Engineer: A tyrosine sits on one of the target's helices, with acidic residues on either side of its patch. The target is a DUF433 domain-containing protein from Panagrellus redivivus, possibly just one domain of it.

Target: MSVIYQNAEDERRSRSVVFKNIRELDSDDAEERHLEDYTTVMDIIRWLGITDDIDVSAVKRTPNRAYIMVTLLSLASKDLLLDRKGWLRTEPRLQDVYIEQARSLAVVENLRRRNDRRR

Starting binder, a 64-residue minibinder: VKRPFRFFRIAGLNKDQRKYAIRLFRRFSATYAELVASGKREEKRELKRAFFEVLERLYEEAAQ

Predicted starting complex, target first:
Amino acid sequence: MSVIYQNAEDERRSRSVVFKNIRELDSDDAEERHLEDYTTVMDIIRWLGITDDIDVSAVKRTPNRAYIMVTLLSLASKDLLLDRKGWLRTEPRLQDVYIEQARSLAVVENLRRRNDRRR
Amino acid sequence: VKRPFRFFRIAGLNKDQRKYAIRLFRRFSATYAELVASGKREEKRELKRAFFEVLERLYEEAAQ
Repeated sequence: MSVIYQNAEDERRSRSVVFKNIRELDSDDAEERHLEDYTTVMDIIRWLGITDDIDVSAVKRTPNRAYIMVTLLSLASKDLLLDRKGWLRTEPRLQDVYIEQARSLAVVENLRRRNDRRR
Repeated sequence: VKRPFRFFRIAGLNKDQRKYAIRLFRRFSATYAELVASGKREEKRELKRAFFEVLERLYEEAAQ
């Protein structure tokens, strides 16, 4: 049974992972950079052998440009992807790439509370 | 784990090919979102497969 969420963003984060150490395309065009990030993520998912078993709903590089947040359509998709992340070490071109769970709802809420709109 | 790994890299495409790939990506993204919203799982999977087949062909053309 799914956890009850207060809004769509909280639910979306619960289904998200971050990919680390994927270089951003050196291009002035944001759409080119986005397509490169998307295809790189999907190539990795295909290499992990789970293309048909998971569905990606969004791929978005974080504002600090360090990570790519990938949102899956379900928690089961997220769990399968995380279960396979160790396989990356067997491929020299991916050995420095890491996949981790996105920050928890509690962490996001705590950051918002510390930045409290009522300081 | 011995799965084929092929990077499709937009970085290897010329300017016209990148424009084409971006137009294709916009259409794919919009249609994919519609299929997700309507619960059409098989159509969604087929669209994803077709999209990446087209990109793969484009990459192969660029590598010549």

Analyst: That tyrosine is the target's Y38, and the binder faces the site with a loop and two helices. All structures and binding outcomes here are computed, not measured. Mutated residues belong to the binder, and the partners they touch belong to the target.

Engineer: The first round is F7->R/K48->R. Loop residue F7 rests on T40 and R93, while K48, in the second helix, pairs with D55 and bonds to the T51 and I54 backbone.

Analyst: Predicted binding is improved, making this the running best. R7 forms a salt bridge with E36 and a hydrogen bond with T40, and R48 pairs with D52. Arginine plausibly suits these acidic surroundings, though either mutation could be responsible.

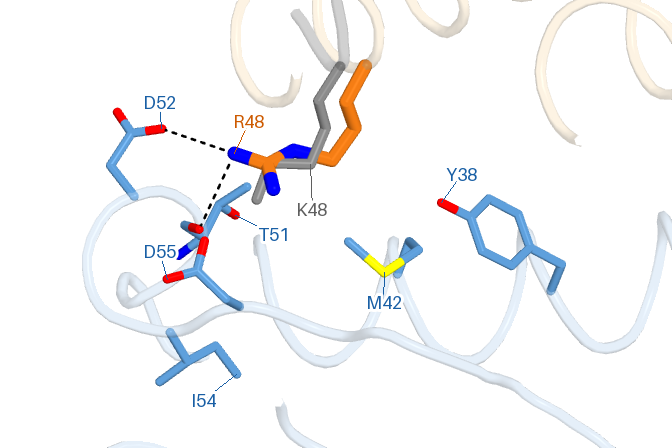
K48->R near target T51, D52 and D55, with the old side chain gray, the new one orange and the target's residues blue. Dashes in these pictures mark polar contacts in a single prediction; the text goes by what most predictions agree on, which may be fewer bonds.

Engineer: Next is F8->M/R9->Y/A21->L. F8's backbone bonds to D43, R9 grazes E36, and A21 grazes L35.

Analyst: It is far inferior by the score. M8 keeps the backbone bond, Y9 still grazes E36, and L21 gains contact with L35, so the contacts don't explain the drop.

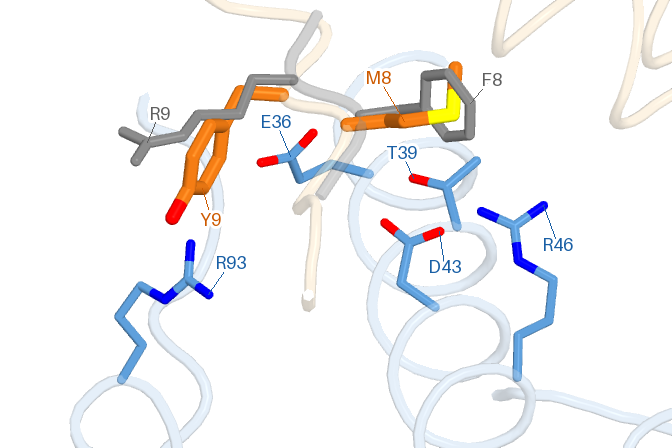
F8->M/R9->Y near target E36, T39 and D43.

Engineer: What about R26->G/F28->I/Y32->V in the first helix? These touch E31, Y38 and the V56 backbone, respectively.

Analyst: The set is computed to be unfavorable. No replacement holds a steady contact, probably because the shorter residues cannot reach.

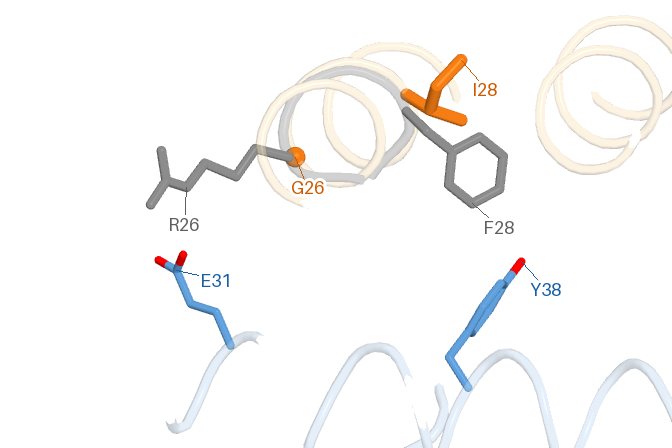
R26->G/F28->I with target E31 and Y38.

Engineer: R7->F/R48->W replaces the arginines paired with E36 and D52.

Analyst: Predicted binding is greatly reduced. F7 lies against D43 and L94, and W48 against Y38, M42 and their neighbors. That packing apparently cannot make up for two lost salt bridges.

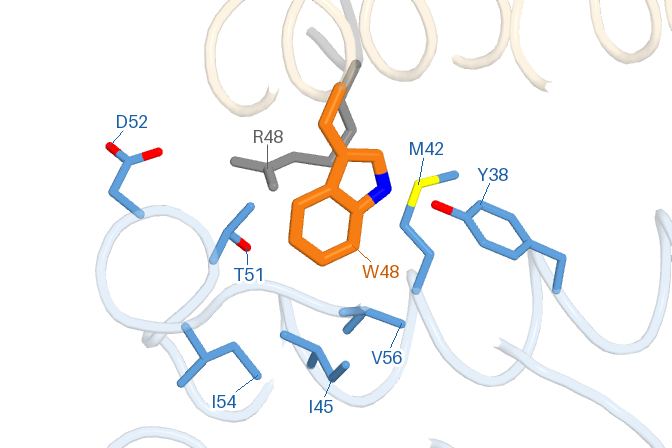
R48->W among target Y38, M42, T51 and D52.

Engineer: And F8->E/I10->E/F52->L? F8's backbone bonds to D43, I10 lies on E32, L35 and E36, and F52 covers Y38, T39 and M42.

Analyst: This is computed to be strongly unfavorable, and the binder repositions. E8 sits near the like-charged E36, E10 loses its hold, and L52 retains only M42. Repulsion and lost packing probably both contribute.

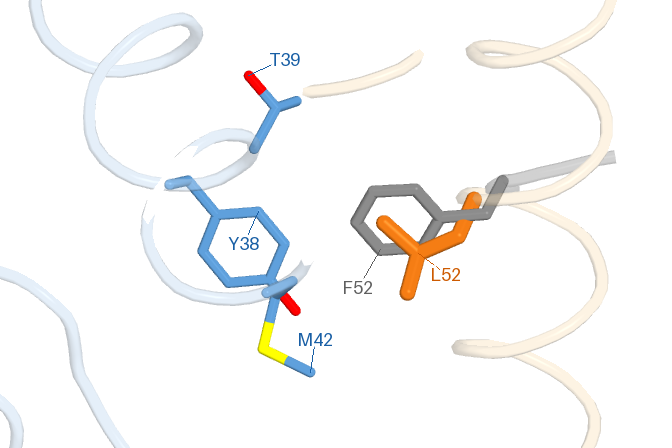
F52->L beside target Y38, T39 and M42.

Engineer: In F5->Q/K44->R, F5 has broad contacts including I44, W47, R93 and L94, and K44 pairs with D55.

Analyst: The pair is superior by the score and becomes the running best. Q5 hydrogen-bonds to R93, while R44 keeps D55 and adds L73. These gains may outweigh the lost packing, and the phenylalanine seems dispensable.

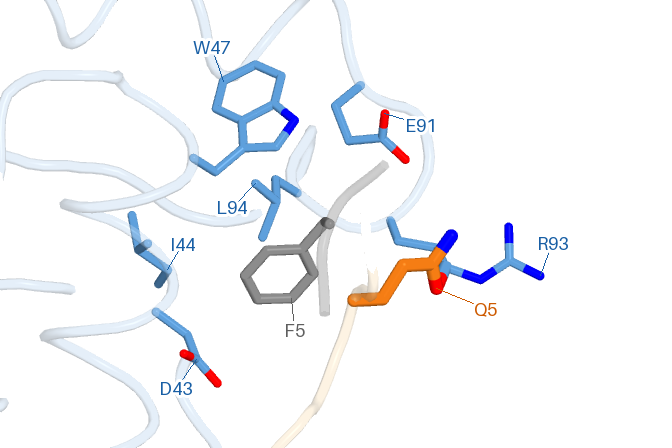
F5->Q near target W47, R93 and L94.

Engineer: Then comes F8->S/F25->I. F8 rests on T39 and D43, and F25 on H34, L35 and Y38.

Analyst: Predicted binding is sharply reduced, with a shifted pose. S8 bonds to E36, but I25 keeps only Y38. The two rings may help seat the binder.

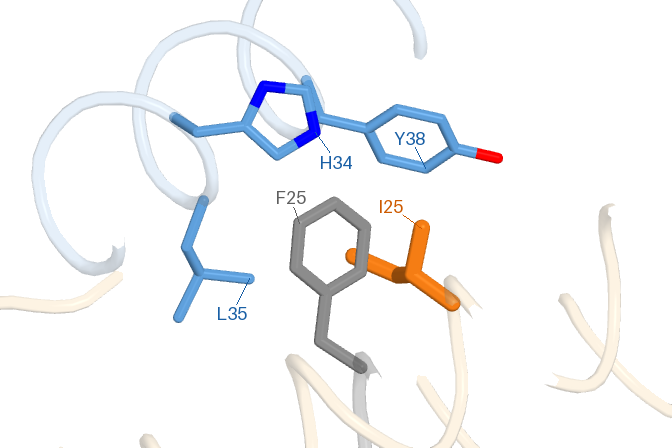
F25->I beside target H34, L35 and Y38.

Engineer: How does R26->S/R44->V/R49->K fare? Those arginines pair with E31, D55 and D52, respectively.

Analyst: It is much inferior by the score, and the binder moves. All three salt bridges vanish, a likely cause. Even K49, still positive, finds no steady partner.

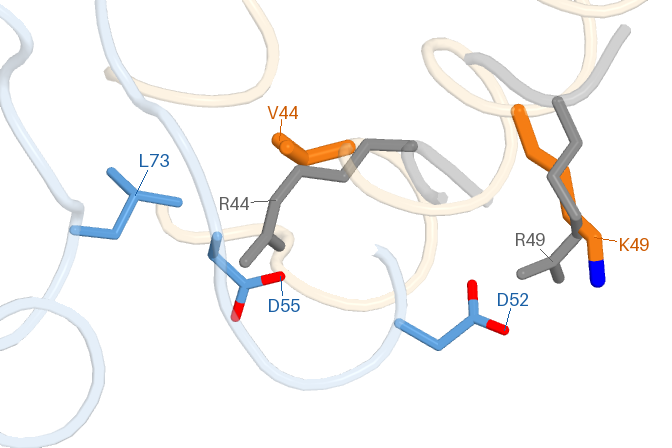
R44->V/R49->K near target D52, D55 and L73.

Engineer: F28->T/R49->K alters the residues touching Y38 and D52.

Analyst: That is computed to be unfavorable. Both contacts go. Threonine is probably too small, and lysine may lack arginine's reach, but their effects aren't separated.

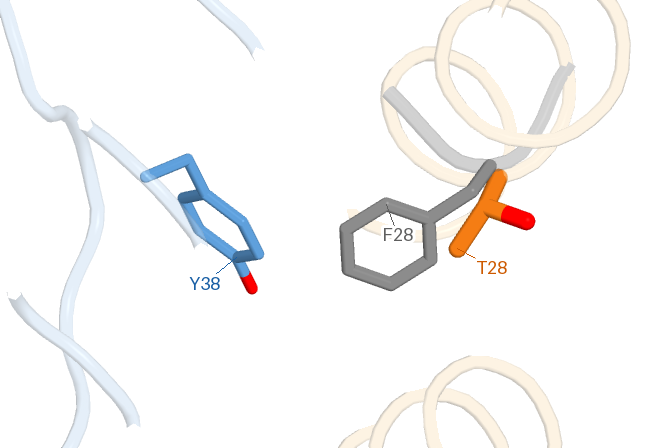
F28->T beside target Y38.

Engineer: Consider I10->M/S29->L/R45->L. I10 lies on L25, E32, L35 and E36, S29 has no steady partner, and R45 pairs with D55.

Analyst: Predicted binding is improved, and all three enter the running best. M10 keeps most of the packing and its backbone bond to E36, L29 reaches Y38, and L45 only brushes the target. Extra nonpolar cover on Y38 may help, though the loop also rearranges.

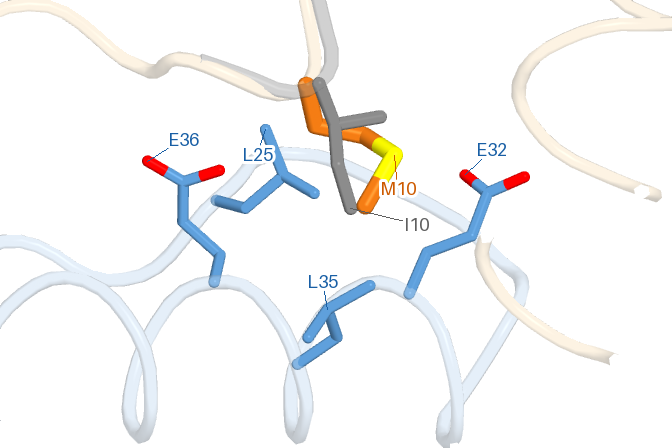
I10->M among target L25, E32, L35 and E36.

Engineer: What of R3->Y/M10->R/F25->L? R3 pairs with E91, M10 sits on the L25 and L35 patch, and F25 spans H34, L35 and Y38.

Analyst: It is computed to be highly unfavorable, and the pose changes. Y3 loses contact, binder L25 loses H34, and R10 pairs with D43 near the like-charged R46. Position 10's nonpolar patch probably suits a charge poorly.

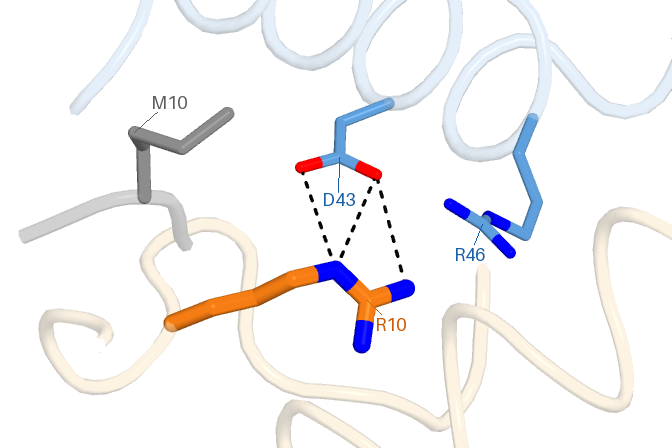
M10->R with target D43 and R46, the old binder laid onto the new pose.

Engineer: Take P4->F/R6->S. P4 touches W47, E91 and L94, while R6 pairs with D96 and bonds to the N21 and R93 backbone.

Analyst: Predicted binding is essentially unchanged, so the running best stays. F4 settles on D43, I44, R93 and L94, and S6 on T40. The loop seems able to trade one set of contacts for another.

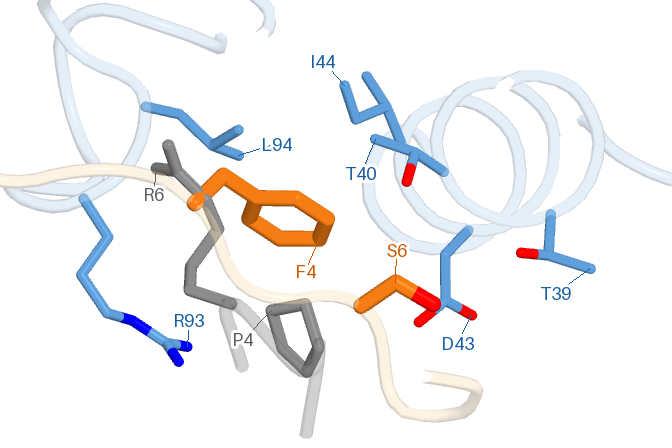
P4->F/R6->S near target T40, D43, I44, R93 and L94, the old binder laid onto the new pose.

Engineer: With R18->H/I22->Y, the old arginine pairs with E32, and the isoleucine fits against E31, E32 and L35.

Analyst: The result is far inferior by the score, and the binder shifts. H18 touches E32 without a salt bridge, and Y22 touches only E31. Lost charge and excess bulk are both plausible causes.

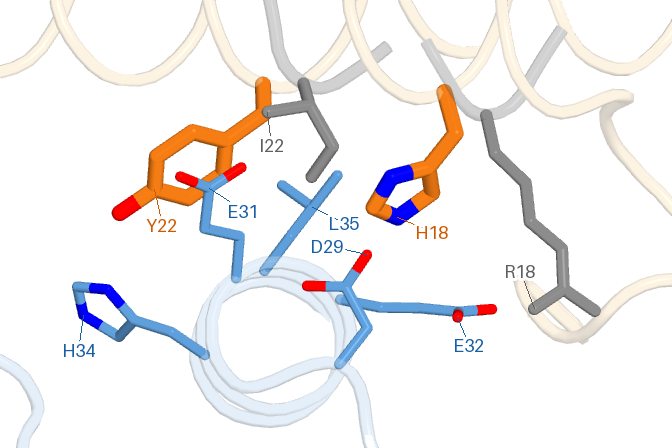
R18->H/I22->Y near target E31, E32 and L35.

Engineer: And V1->Q/I22->V? V1 skims R46 and W47, and I22 has those same three partners.

Analyst: It is about level by the score and isn't carried forward. Q1 has no steady contact, and V22 keeps E31 and E32. A smaller branched residue appears tolerable there.

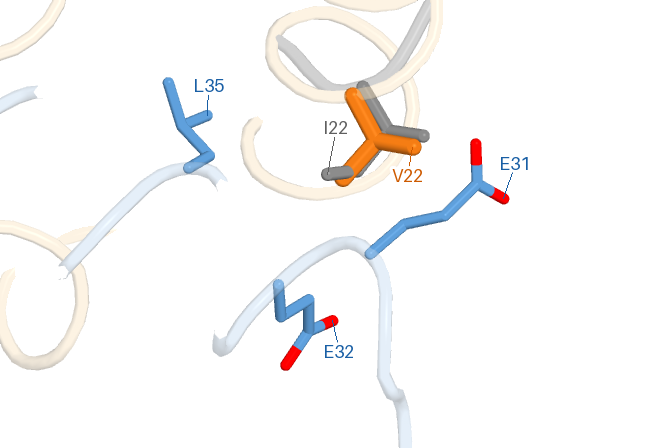
I22->V beside target E31, E32 and L35.

Engineer: Next, R9->F/A21->L/L29->I. R9 pairs with D43, A21 skims L35, and L29 touches Y38.

Analyst: Predicted binding is reduced. F9 lies on E36, T39 and D43, L21 reaches L35, and I29 keeps Y38. The lost salt bridge may matter, although A21->L has now appeared in two losing sets.

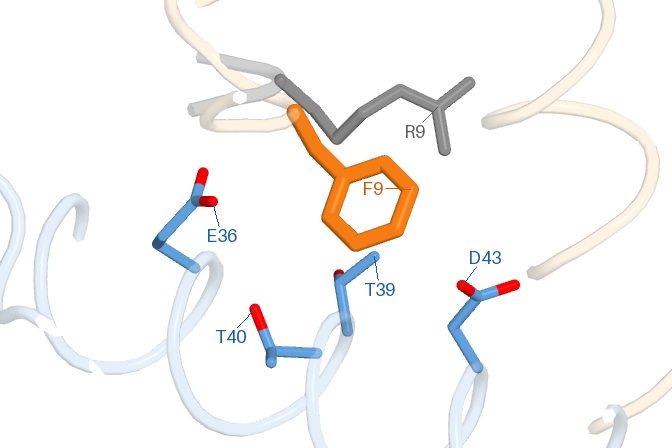
R9->F near target E36, T39 and D43.

Engineer: In M10->Q/I22->V/F25->G, all three old residues touch L35, and F25 also meets H34 and Y38.

Analyst: The combination is computed to be unfavorable, with an altered pose. Q10 loses contact, V22 keeps E31 and E32, and G25 scarcely reaches L35. Since V22 was tolerated before, the other two are likelier causes.

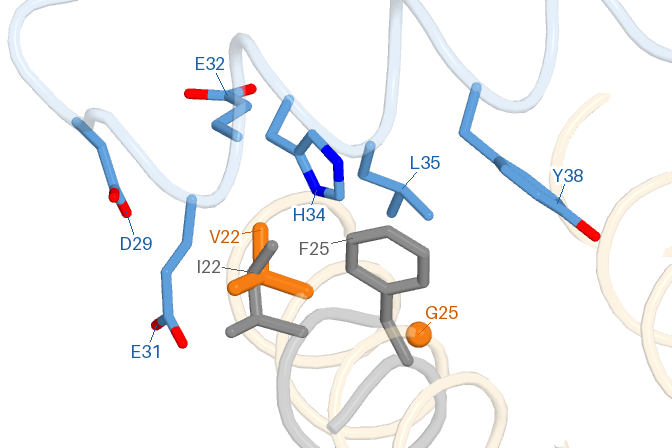
I22->V/F25->G near target E31, E32, H34, L35 and Y38.

Engineer: What about P4->N/Q5->I/M10->Y? P4 rests on W47, E91 and L94, Q5 skims D43 and R93, and M10 lies on L25, E32 and L35.

Analyst: It is inferior by the score. N4 only brushes R93, while I5 takes up W47 and L94. Y10 bonds to E32 but loses L25 and the backbone bond to E36, which may explain part of the decline.

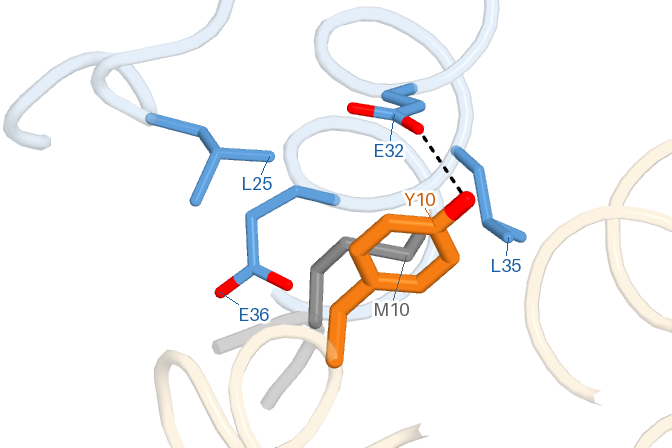
M10->Y among target L25, E32, L35 and E36.

Engineer: Which design comes out best overall?

Analyst: The one carrying F5->Q/F7->R/I10->M/S29->L/K44->R/R45->L/K48->R. Its predicted binding is greatly improved over the start, and its modelled interface is confident.

Final binder: VKRPQRRFRMAGLNKDQRKYAIRLFRRFLATYAELVASGKREERLELRRAFFEVLERLYEEAAQ

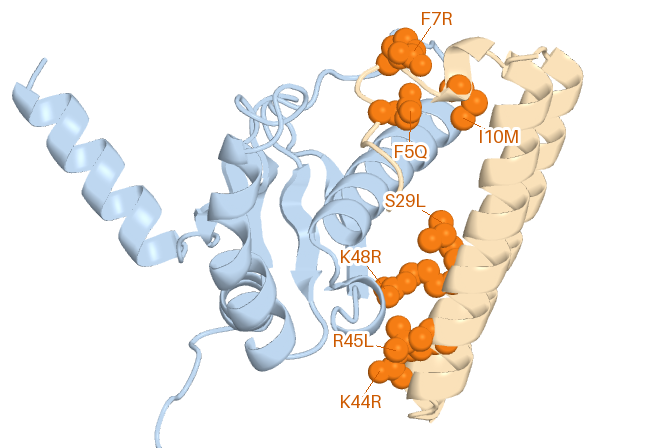
The whole final complex, with the target pale blue, the binder pale orange and side chains differing from the start as orange spheres.

Engineer: So what does this target want from a binder?

Analyst: The predictions favor nonpolar cover over the target's L35, Y38 and M42, ringed by positive charge. On the binder, that means phenylalanines at 25, 28 and 52, leucine at 29, methionine or isoleucine at 10, and isoleucine or valine at 22. Binder arginines at 9, 18, 26, 44 and 49 meet the target's D43, E32, E31, D55 and D52, while R48 and Y32 bond to its backbone. The loop's first few positions appear more adaptable.

The predictions disfavor shrinking those aromatic residues, putting charged or polar side chains at 10, adding acids near the target's E36, and trading most of those arginines for bulk. Because the mutations came in groups, each single-position preference remains an inference.